The difficulty with this site is that it is chemically mixed. A greasy patch sits beside a run of acidic side chains, with basic groups and exposed aromatic rings close by. A binder has to bury nonpolar side chains, find polar partners for the acids and avoid putting charge or bulk where neither fits.

The target is a putative gamma-glutamylcyclotransferase from bacteria, possibly one domain of it, and the binder is a nanobody. All the structures and outcomes below are computed by a structural model, not measured; they are likely, but nobody has verified them.

Target sequence: MRPQQGGPMHLFAYGTLMCAEIMQQVAGCLPAQGPATLAGFRRCRLRGEEYPAIVGQPDAVVQGVVYFEVSAAAWQRLDRFEGEMYERRAVQVNGPDGRSLAADTYVIRPAFAPLLLPAEWSYAEFLHTGRQRFAAGYAGFAALKTGQEAER
Starting nanobody sequence: QVQLVETGGGLVQAGGSLRLSCAASGRTSGIYVMAWFRQAPGTEREFVALILRRGGTLYADSVKGRFVISRDNDKNMAYLQMNSLKSEDTAIYYCGATEGGPGQVGLSASNYDYWGQGTQVTVSS

Folding the sequences together gives this model.
């Protein structure tokens, strides 16, 4: 499932990773970024959680951020951060200049779909009220450090 | 370090009910997911239900609609209400827990760092 190409793959972020501070803590770097949209998906709230998931829906569009040329080390950290609930999937997004580009994004695995709520997740609401609860409740930023960030 | 102790197992007739409890002690403030697994003789531990710190729940298809998981974070307890029990529910039931955040949510036993010693549930016809 890992992307293979001549250059580093881009990441489409639609949830908590849209926050640059969170992205930097998780990935260990902050790649160049810009606004992007992903058609054919809807962004849902998860029961009792501050982070979202996306599911396929042909008439929907998700607004998010593309991070360009994400390094292999950053991908390993991102995959570990997202865990079993999500799988990485190749998608086409509409990028900052209106052009289509290939990216990977994290889509909820079907086994975890019962955690979904019909309500749409709001990034603005997250920044305003949910971010502090997310950061305070996730000792996982520290627990996800692998000591191997000294790279091998 | 977290210790987990299960109680509430026993013998019950098919169609009956039992309520299992899992008491967590030690450094419990980091527990994010609590889960129930079960193991019948000759099988691997199978996922039954999980509950997230803030109340999200997930159930195996085989128990959905019959079992209800809940937790009390103030008392560091998780509960499994088992209704409409079937002979196929006979197993040792284990409470599992893991620390961290969303990335630690999983359906495999390998996702859980702490385990109790289990409590036997036997459903007779």
């Amino acid at each position: 499932m890992r992307p293979q190409q001549g250059g580093p793959m881009h990441l489409f972020a639609y949830g908590t990773l849209m926050c640059a501070e969170i992205m930097q803590q998780v990935a260990g770097c902050l790649p160049a970024q810009g606004p992007a949209t992903l058609a054919g998906f809807r962004r849902c709230r998860l029961r009792g959680e501050e982070y979202p998931a996306i599911v396929g829906q042909p008439d929907a569009v998700v607004q998010g951020v593309v991070y360009f040329e994400v390094s292999a080390a950053a991908w390993q950290r991102l995959d570990r951060f997202e865990g079993e609930m999500y799988e990485r999937r190749a998608v086409q997004v509409n990028g900052p200049d209106g052009r289509s580009l290939a990216a990977d994004t994290y889509v909820i695995r079907p086994a975890f779909a019962p955690l979904l709520l019909p309500a749409e997740w709001s990034y603005a609401e997250f920044l305003h009220t949910g971010r502090q609860r997310f950061a305070a409740g996730y000792a996982g930023f520290a627990a996800l450090k692998t000591g191997q960030e000294a790279e091998r | 370090q977290v210790q987990l102790v299960e109680t509430g197992g026993g013998l019950v007739q098919a169609g009956g009910s039992l309520r299992l409890s899992c008491a967590a002690s030690g450094r419990t403030s980091g527990i994010y997911v609590m889960a129930w697994f079960r193991q019948a003789p000759g099988t691997e531990r199978e996922f039954v239900a999980l509950i997230l710190r803030r109340g999200g729940t997930l159930y195996a298809d085989s128990v959905k609609g019959r079992f209800v998981i809940s937790r009390d974070n103030d008392k560091n307890m998780a509960y499994l209400q088992m209704n409409s029990l079937k002979s196929e529910d006979t197993a040792i039931y284990y409470c599992g827990a893991t620390e961290g955040g969303p990335g630690q949510v999983g359906l495999s036993a390998s996702n859980y760092d702490y385990w109790g010693q289990g409590t036997q549930v036997t459903v007779s016809s």

Numbering runs sequentially along each chain, so it won't match the usual antibody schemes. On the target, the greasy patch is Phe112, Pro114 and Leu115, the nearby acids are Glu49, Glu50 and Glu84, and the aromatics include Tyr51 and Tyr138. In the starting nanobody, Tyr32 (CDR1) hydrogen-bonds to Glu49, Leu58 (CDR2) covers Phe112 and Pro114, and CDR3 lies along Tyr51, Glu84, Met85 and Phe112.

Each round tests one or two replacements on the parent sequence, meaning the best design so far.

## Round 1: positions 32 and 103

p.Tyr32Leu/p.Gly103Leu — predicted call: much worse. The parent sequence stays as it is. In the parent, the binder's Tyr32 hydrogen-bonds to the target's Glu49 and rests on Tyr138, while Gly103 in CDR3 skims the stretch from Arg80 to Glu84. The model can't settle on a bound arrangement for the variant, so there are no new contacts to read. One likely factor is that leucine can't replace tyrosine's hydrogen bond.

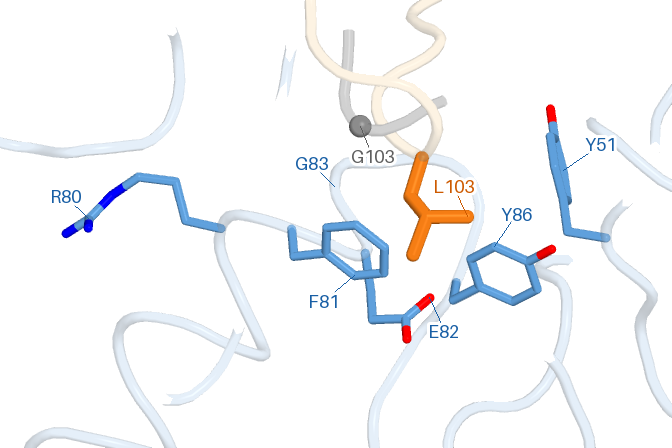
Gly103Leu laid onto the earlier design's pose, with the old side chain gray, the new one orange and target residues, including Arg80, Phe81 and Glu82, blue. Here and below, any dashes link polar atoms that lie close in one sampled model; the text follows the consensus of the predictions, so the two can differ.

## Round 2: positions 102 and 106

The p.Pro102Tyr/p.Gly106Arg variant is scored against the parent sequence, and its predicted binding is judged far worse. The parent is kept. Both positions are in CDR3: Pro102 lies against the target's Tyr51 and Tyr138, and Gly106 grazes Glu84 and Phe112. No reliable docked arrangement comes out for the pair. Both newcomers are much larger than what they replace, so crowding is a reasonable guess.

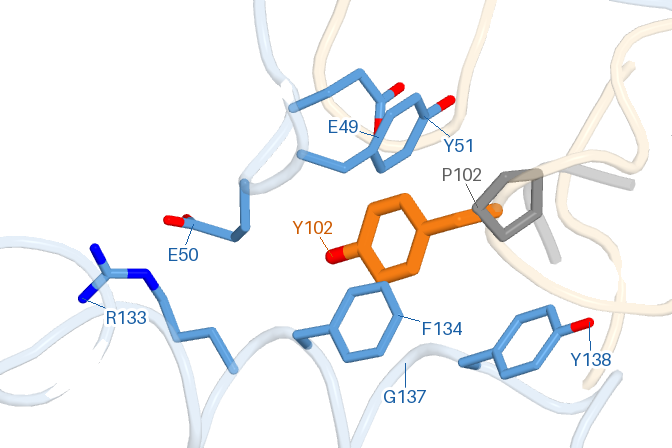
Pro102Tyr, with the target's Tyr51, Tyr138 and neighboring residues.

## Round 3: positions 32 and 58

p.Tyr32Ile/p.Leu58Lys, applied to this binder, is predicted to yield a much looser binder of the target. It is not carried forward. Tyr32 again gives up its polar link to Glu49, and Leu58 in CDR2 is the residue covering the target's Phe112 and Pro114. The model offers no dependable pose. Lysine probably fits badly here because it brings a charge to a nonpolar patch, though the two replacements aren't separated.

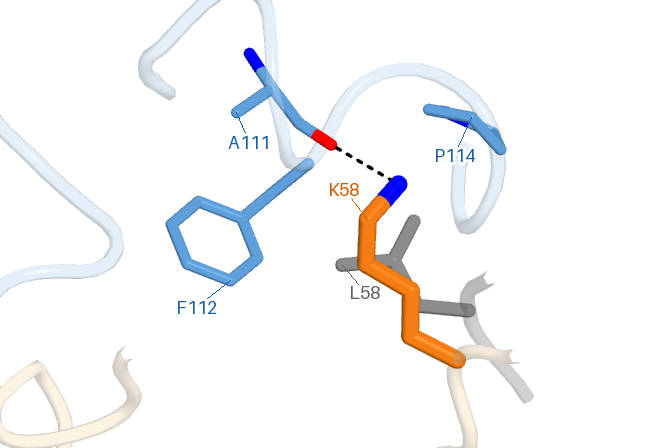
Leu58Lys, with the target's Ala111, Phe112 and Pro114.

## Round 4: positions 32 and 108

Change: p.Tyr32Leu/p.Ser108Thr. Expected effect on the binder's hold on the target: looser. The parent sequence stands. This time there is a pose to read. Leu32 only grazes Glu49, with the hydrogen bond and the contact with Tyr138 both gone, while Thr108 in CDR3 brushes Glu84 just as Ser108 did. The likelier cause is therefore position 32, where a nonpolar side chain is a poor partner for an acid.

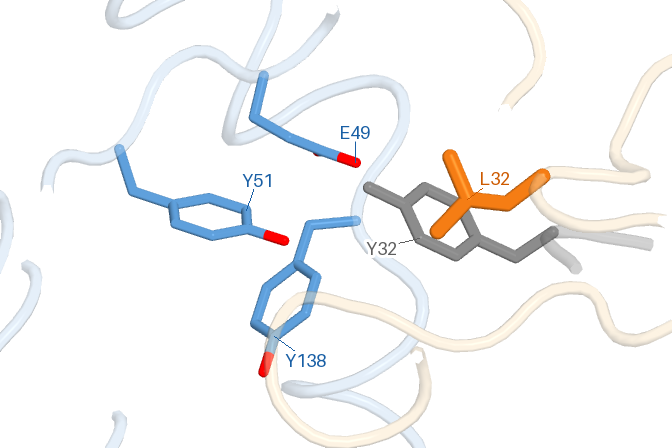
Tyr32Leu, with the target's Glu49, Tyr51 and Tyr138.

## Round 5: position 58

p.Leu58Ile, within the binding region of the binder, is predicted to favor binding to the target. It becomes the new parent sequence, and as a lone replacement it gets the credit. Ile58 keeps the contacts with the target's Phe112 and Pro114 and adds Leu115. Elsewhere, Asn111 in CDR3 loses its hydrogen bond to Glu84. The wider nonpolar contact seems to outweigh that loss.

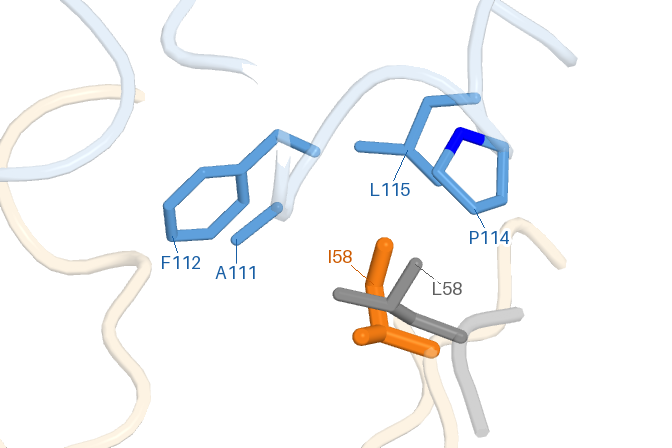
Leu58Ile, with the target's Ala111, Phe112, Pro114 and Leu115.

## Round 6: positions 101 and 111

p.Gly101Ser/p.Asn111Asp — predicted call: much worse. The Ile58 parent is kept. Both residues are in CDR3 and touch the target only lightly, Gly101 at Tyr138 and Asn111 at Glu84. The variant gives no trustworthy pose. Aspartate would place a negative charge near the target's Glu84, and that repulsion may contribute, but the effect of Gly101Ser can't be told apart from it.

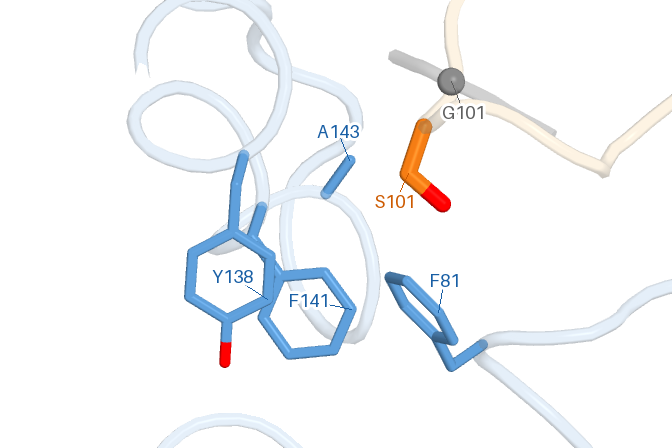
Gly101Ser, with the target's Phe81, Tyr138, Phe141 and Ala143.

## Round 7: positions 54 and 58

The p.Arg54Lys/p.Ile58Val variant is scored against the parent sequence, and its predicted binding is judged about equivalent. It is not adopted. In CDR2, Arg54 forms a salt bridge with the target's Glu50 and lies near Arg133, a like charge; Lys54 keeps only the contact with Gly48. Val58 holds on to Leu115 but lets go of Phe112 and Pro114. The contacts shrink without a matching penalty, and they don't explain why.

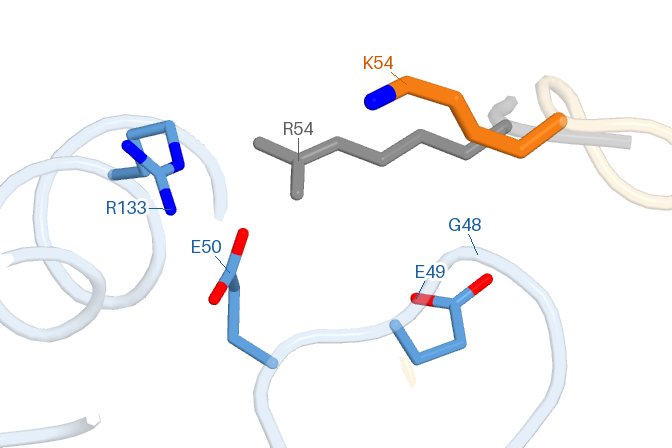
Arg54Lys, with the target's Gly48, Glu49, Glu50 and Arg133.

## Round 8: positions 54 and 58

p.Arg54Asn/p.Ile58Tyr, applied to this binder, is predicted to yield a far looser binder of the target. The parent sequence remains. Arg54 starts from its salt bridge with Glu50, and Ile58 from its place against Phe112, Pro114 and Leu115. The model finds no pose it can stand behind. Tyrosine is bulkier than the aliphatic side chains accepted at 58 so far, which may be the problem, but Arg54Asn could share the blame.

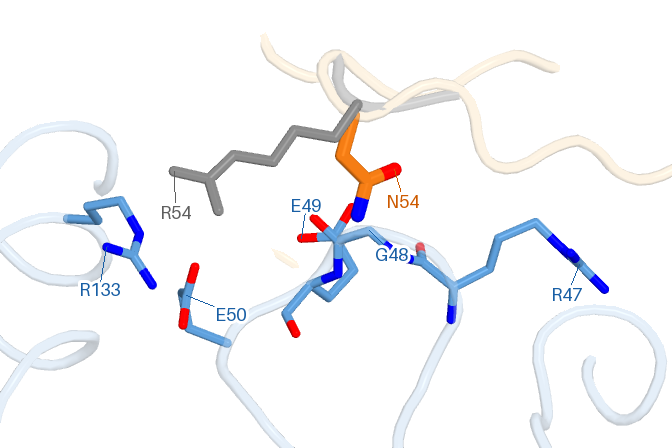
Arg54Asn laid onto the earlier design's pose, with the target's Arg47, Gly48, Glu49, Glu50 and Arg133.

## Round 9: positions 32 and 111

Change: p.Tyr32Leu/p.Asn111Pro. Expected effect on the binder's hold on the target: looser. The parent is unchanged. Tyr32 now hydrogen-bonds to both Glu49 and Tyr51 of the target, and Leu32 merely skims Glu49. Pro111 touches Glu84 as lightly as Asn111 did. Ser108 gains hydrogen bonds to Glu84, but Ile58 loses Pro114 and Pro102 loses Tyr138. Losing tyrosine's polar links is the plainest explanation.

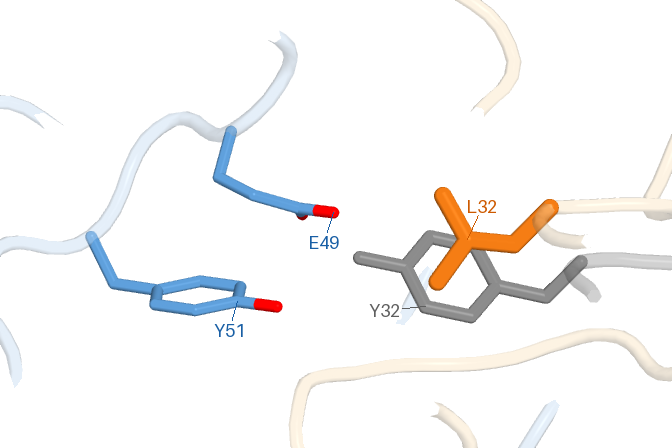
Tyr32Leu in the Ile58 background, with the target's Glu49 and Tyr51.

## Round 10: positions 56 and 57

p.Gly56Glu/p.Thr57Lys, within the binding region of the binder, is predicted to disfavor binding strongly. Neither replacement is kept. These CDR2 neighbors make only light contact, Gly56 with the target's Arg47 and Leu115, Thr57 with Pro114 and Leu115. No convincing pose emerges. Lys57 would bring a charge up to nonpolar residues, a plausible but unisolated cause.

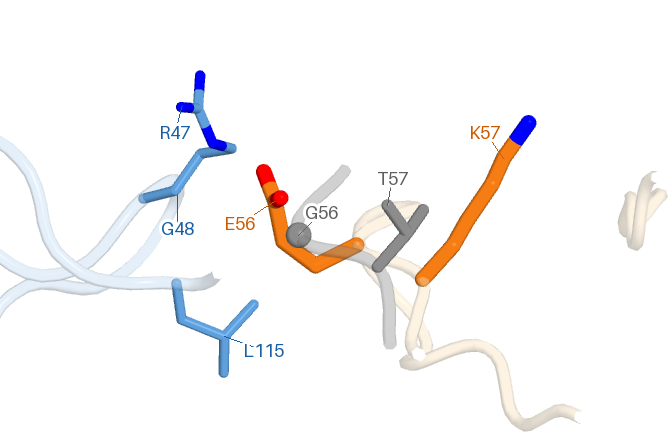
Gly56Glu and Thr57Lys, with the target's Arg47, Gly48 and Leu115.

## Round 11: positions 57 and 106

p.Thr57Val/p.Gly106Ser — predicted call: better. Both replacements enter the parent sequence. Val57 brushes Pro114 and Leu115 much as Thr57 did. The visible change is in CDR3, where Ser106 hydrogen-bonds to the target's Glu84 and Gly106 only grazed it. A small polar side chain beside an acid makes sense, though the round doesn't show how the gain divides.

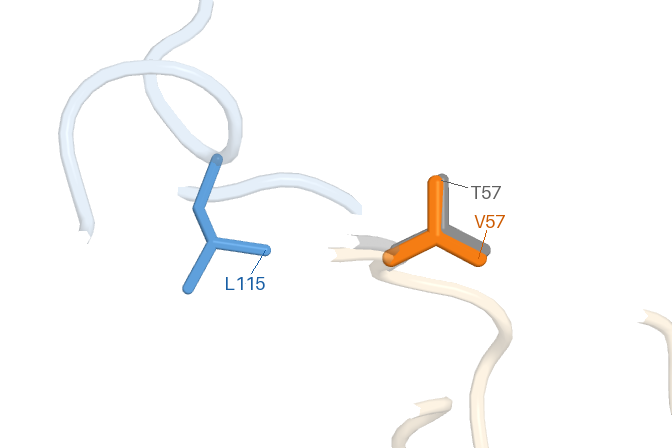
Thr57Val, with the target's Leu115.

## Round 12: positions 32 and 56

The p.Tyr32Phe/p.Gly56Lys variant is scored against the parent sequence, and its predicted binding is judged far worse. The parent stays. Phenylalanine keeps tyrosine's ring but lacks the hydroxyl, so it can't supply the side-chain hydrogen bonds to Glu49 and Tyr51. Gly56 had only been skimming Arg47 and Leu115. With no reliable pose, the lost polar group is a likely contributor rather than a proven one.

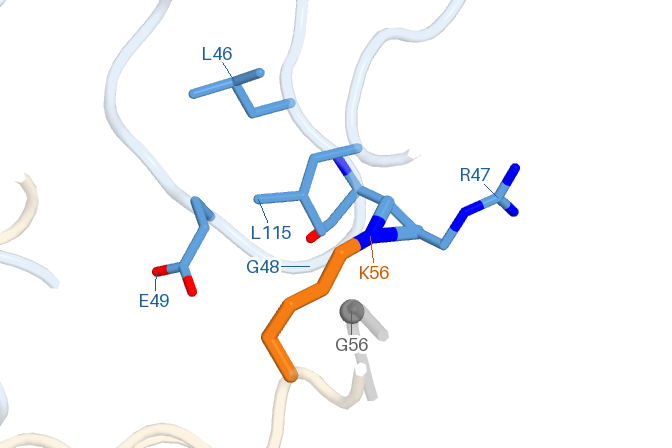
Gly56Lys, with the target's Leu46, Arg47, Gly48, Glu49 and Leu115.

## Round 13: positions 53 and 54

p.Arg53Trp/p.Arg54Lys, applied to this binder, is predicted to yield a much looser binder of the target. It is set aside. Lys54 keeps the contact with Gly48 and the salt bridge with Glu50. Trp53 finds no lasting partner, where Arg53 had at least brushed the target's Gly137. That is a small loss for so large a drop, so the contacts don't fully account for it.

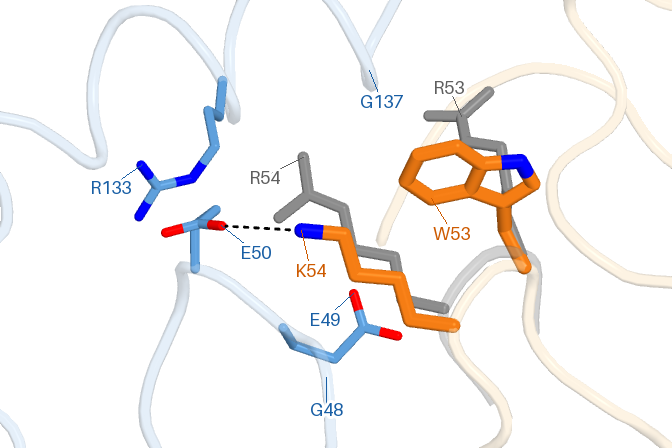
Arg53Trp and Arg54Lys, with the target's Gly48, Glu49, Glu50, Arg133 and Gly137.

## Round 14: positions 102 and 108

Change: p.Pro102Val/p.Ser108Lys. Expected effect on the binder's hold on the target: tighter. Both replacements join the parent sequence. Val102 gives up Tyr138 but keeps Tyr51 and adds the target's Phe81 and Tyr86, while Lys108 now lies against Glu84. A compact nonpolar side chain suits that aromatic neighborhood, though Lys108 may also help.

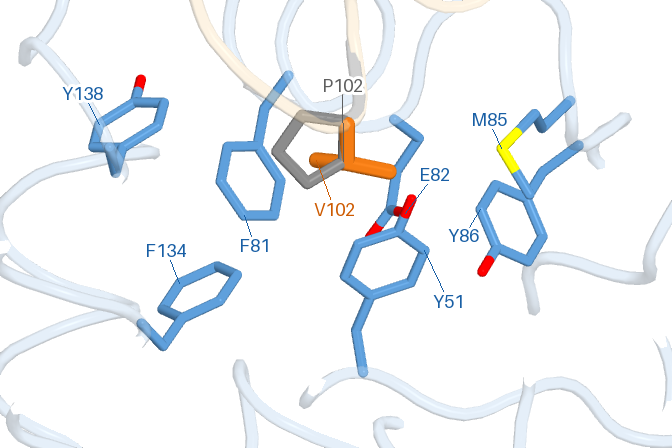
Pro102Val, with the target's Tyr51, Phe81, Tyr86, Tyr138 and neighboring residues.

## Round 15: positions 54 and 55

p.Arg54Trp/p.Gly55Lys, within the binding region of the binder, is predicted to disfavor binding strongly. The parent sequence is retained. Trp54 stays on Gly48 but drops the salt bridge with Glu50. Lys55 grazes the target's Arg47, as Gly55 did. Two positive charges now sit close together there, which may hurt, but the pair isn't separated.

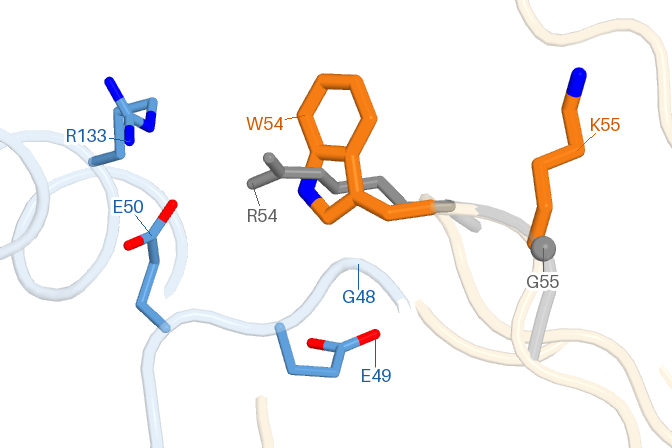
Arg54Trp and Gly55Lys, with the target's Gly48, Glu49, Glu50 and Arg133.

## Round 16: positions 54 and 108

p.Arg54Gly/p.Lys108Ser — predicted call: better. Both are carried forward, which returns position 108 to its starting serine. On paper this looks like a loss: the salt bridge with Glu50 goes, Ser108 only skims Glu84, and Leu52 in CDR2 lets go of Glu49. Contacts alone don't explain the gain. Removing Arg54's positive charge from near the target's Arg133 may be part of it.

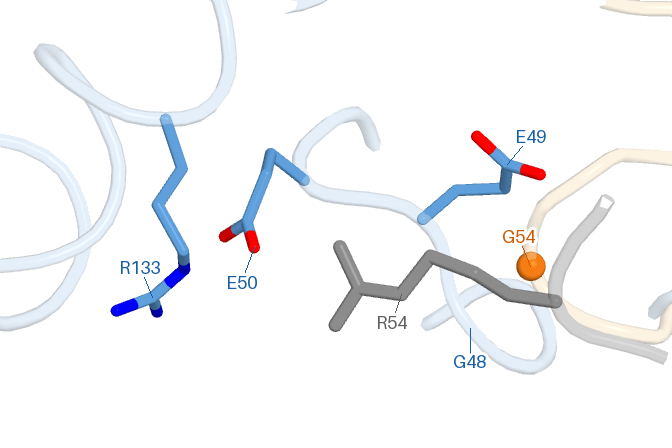
Arg54Gly, with the target's Gly48, Glu49, Glu50 and Arg133.

## Round 17: positions 100 and 106

The p.Gly100Ala/p.Ser106Tyr variant is scored against the parent sequence, and its predicted binding is judged far worse. The parent holds. Tyr106 lies against Glu84 but loses serine's hydrogen bond, and Ala100 keeps only a light touch on Ala139. Further away, Arg53 loses its hydrogen bond to the backbone of Gly137, Val102 loses Tyr86, and Gly103 loses its backbone pairing with Phe81. Tyrosine's size may be what disturbs the loop.

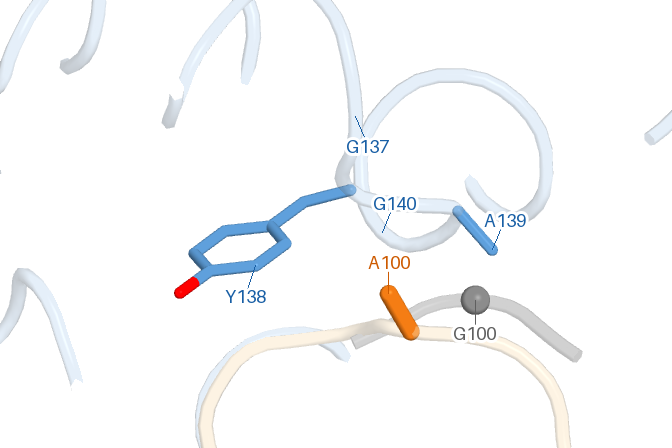
Gly100Ala, with the target's Gly137, Tyr138, Ala139 and Gly140.

## Round 18: positions 53 and 56

p.Arg53Ser/p.Gly56Trp, applied to this binder, is predicted to yield a far looser binder of the target. The parent sequence stands. Arg53 had been hydrogen-bonding to the backbone of the target's Gly137, and Gly56 had been grazing Arg47 and Leu115. The model gives no usable pose. Serine is much shorter than arginine and may not reach Gly137, while tryptophan adds a lot of bulk at 56.

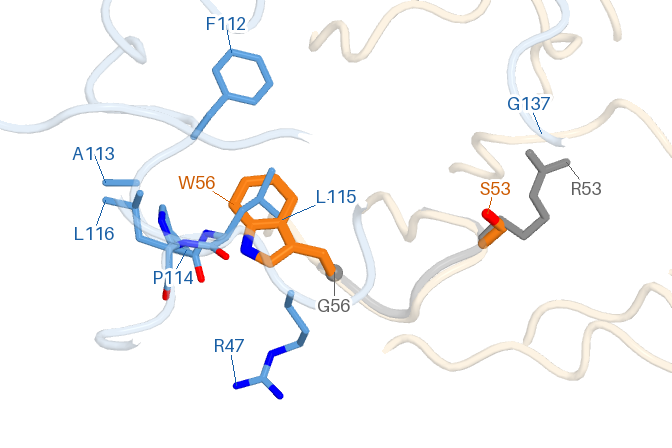
Arg53Ser and Gly56Trp laid onto the earlier design's pose, with the target's Arg47, Phe112, Pro114, Leu115, Gly137 and neighboring residues.

## Where it ends up, and what this target wants

The overall best is the parent sequence from round 16. It differs from the start by p.Arg54Gly/p.Thr57Val/p.Leu58Ile/p.Pro102Val/p.Gly106Ser, and it is predicted to bind far better than the start.

Final nanobody sequence: QVQLVETGGGLVQAGGSLRLSCAASGRTSGIYVMAWFRQAPGTEREFVALILRGGGVIYADSVKGRFVISRDNDKNMAYLQMNSLKSEDTAIYYCGATEGGVGQVSLSASNYDYWGQGTQVTVSS

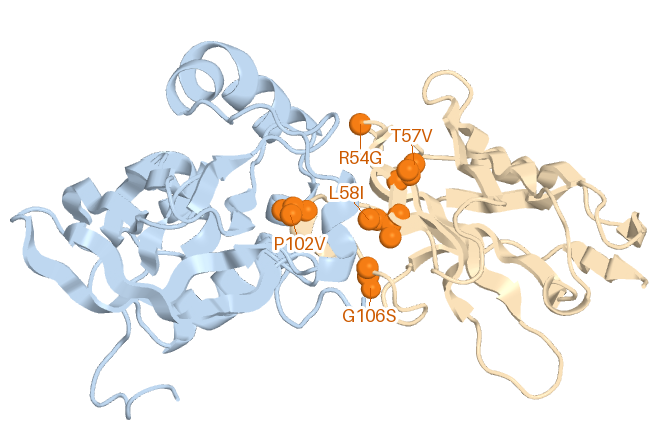
The whole final complex, with the target pale blue, the binder pale orange and the side chains that differ from the start shown as orange spheres.

Here is what the predictions favor.

Keep tyrosine at binder position 32. It hydrogen-bonds to the target's Glu49 and Tyr51, and every leucine, isoleucine or phenylalanine variant does worse, though always alongside a second replacement.

At 58, use a mid-sized aliphatic side chain against Phe112, Pro114 and Leu115. Isoleucine is the best supported choice, since it was tested alone. Valine looks tolerable, while lysine and tyrosine appear in variants that fail badly.

In CDR3, a compact nonpolar residue at 102 suits Tyr51, Phe81 and Tyr86, and a small polar one at 106 suits Glu84. Valine and serine do well there, and bulky replacements at either position go with large losses. Val105 and Leu107, which cover Phe112, are never varied, so leaving them alone is the cautious choice.

Keep Arg53 for its link to the backbone of Gly137, and keep Gly56, where glutamate, lysine and tryptophan all accompany steep drops. Avoid adding negative charge near Glu84 or positive charge near Arg47.

Positions 54 and 108 are less settled. Glycine at 54 and either serine or lysine at 108 appear in improved designs, but only in combination. The salt bridge from Arg54 to Glu50 looks dispensable, a reminder that a contact on a list isn't always worth keeping.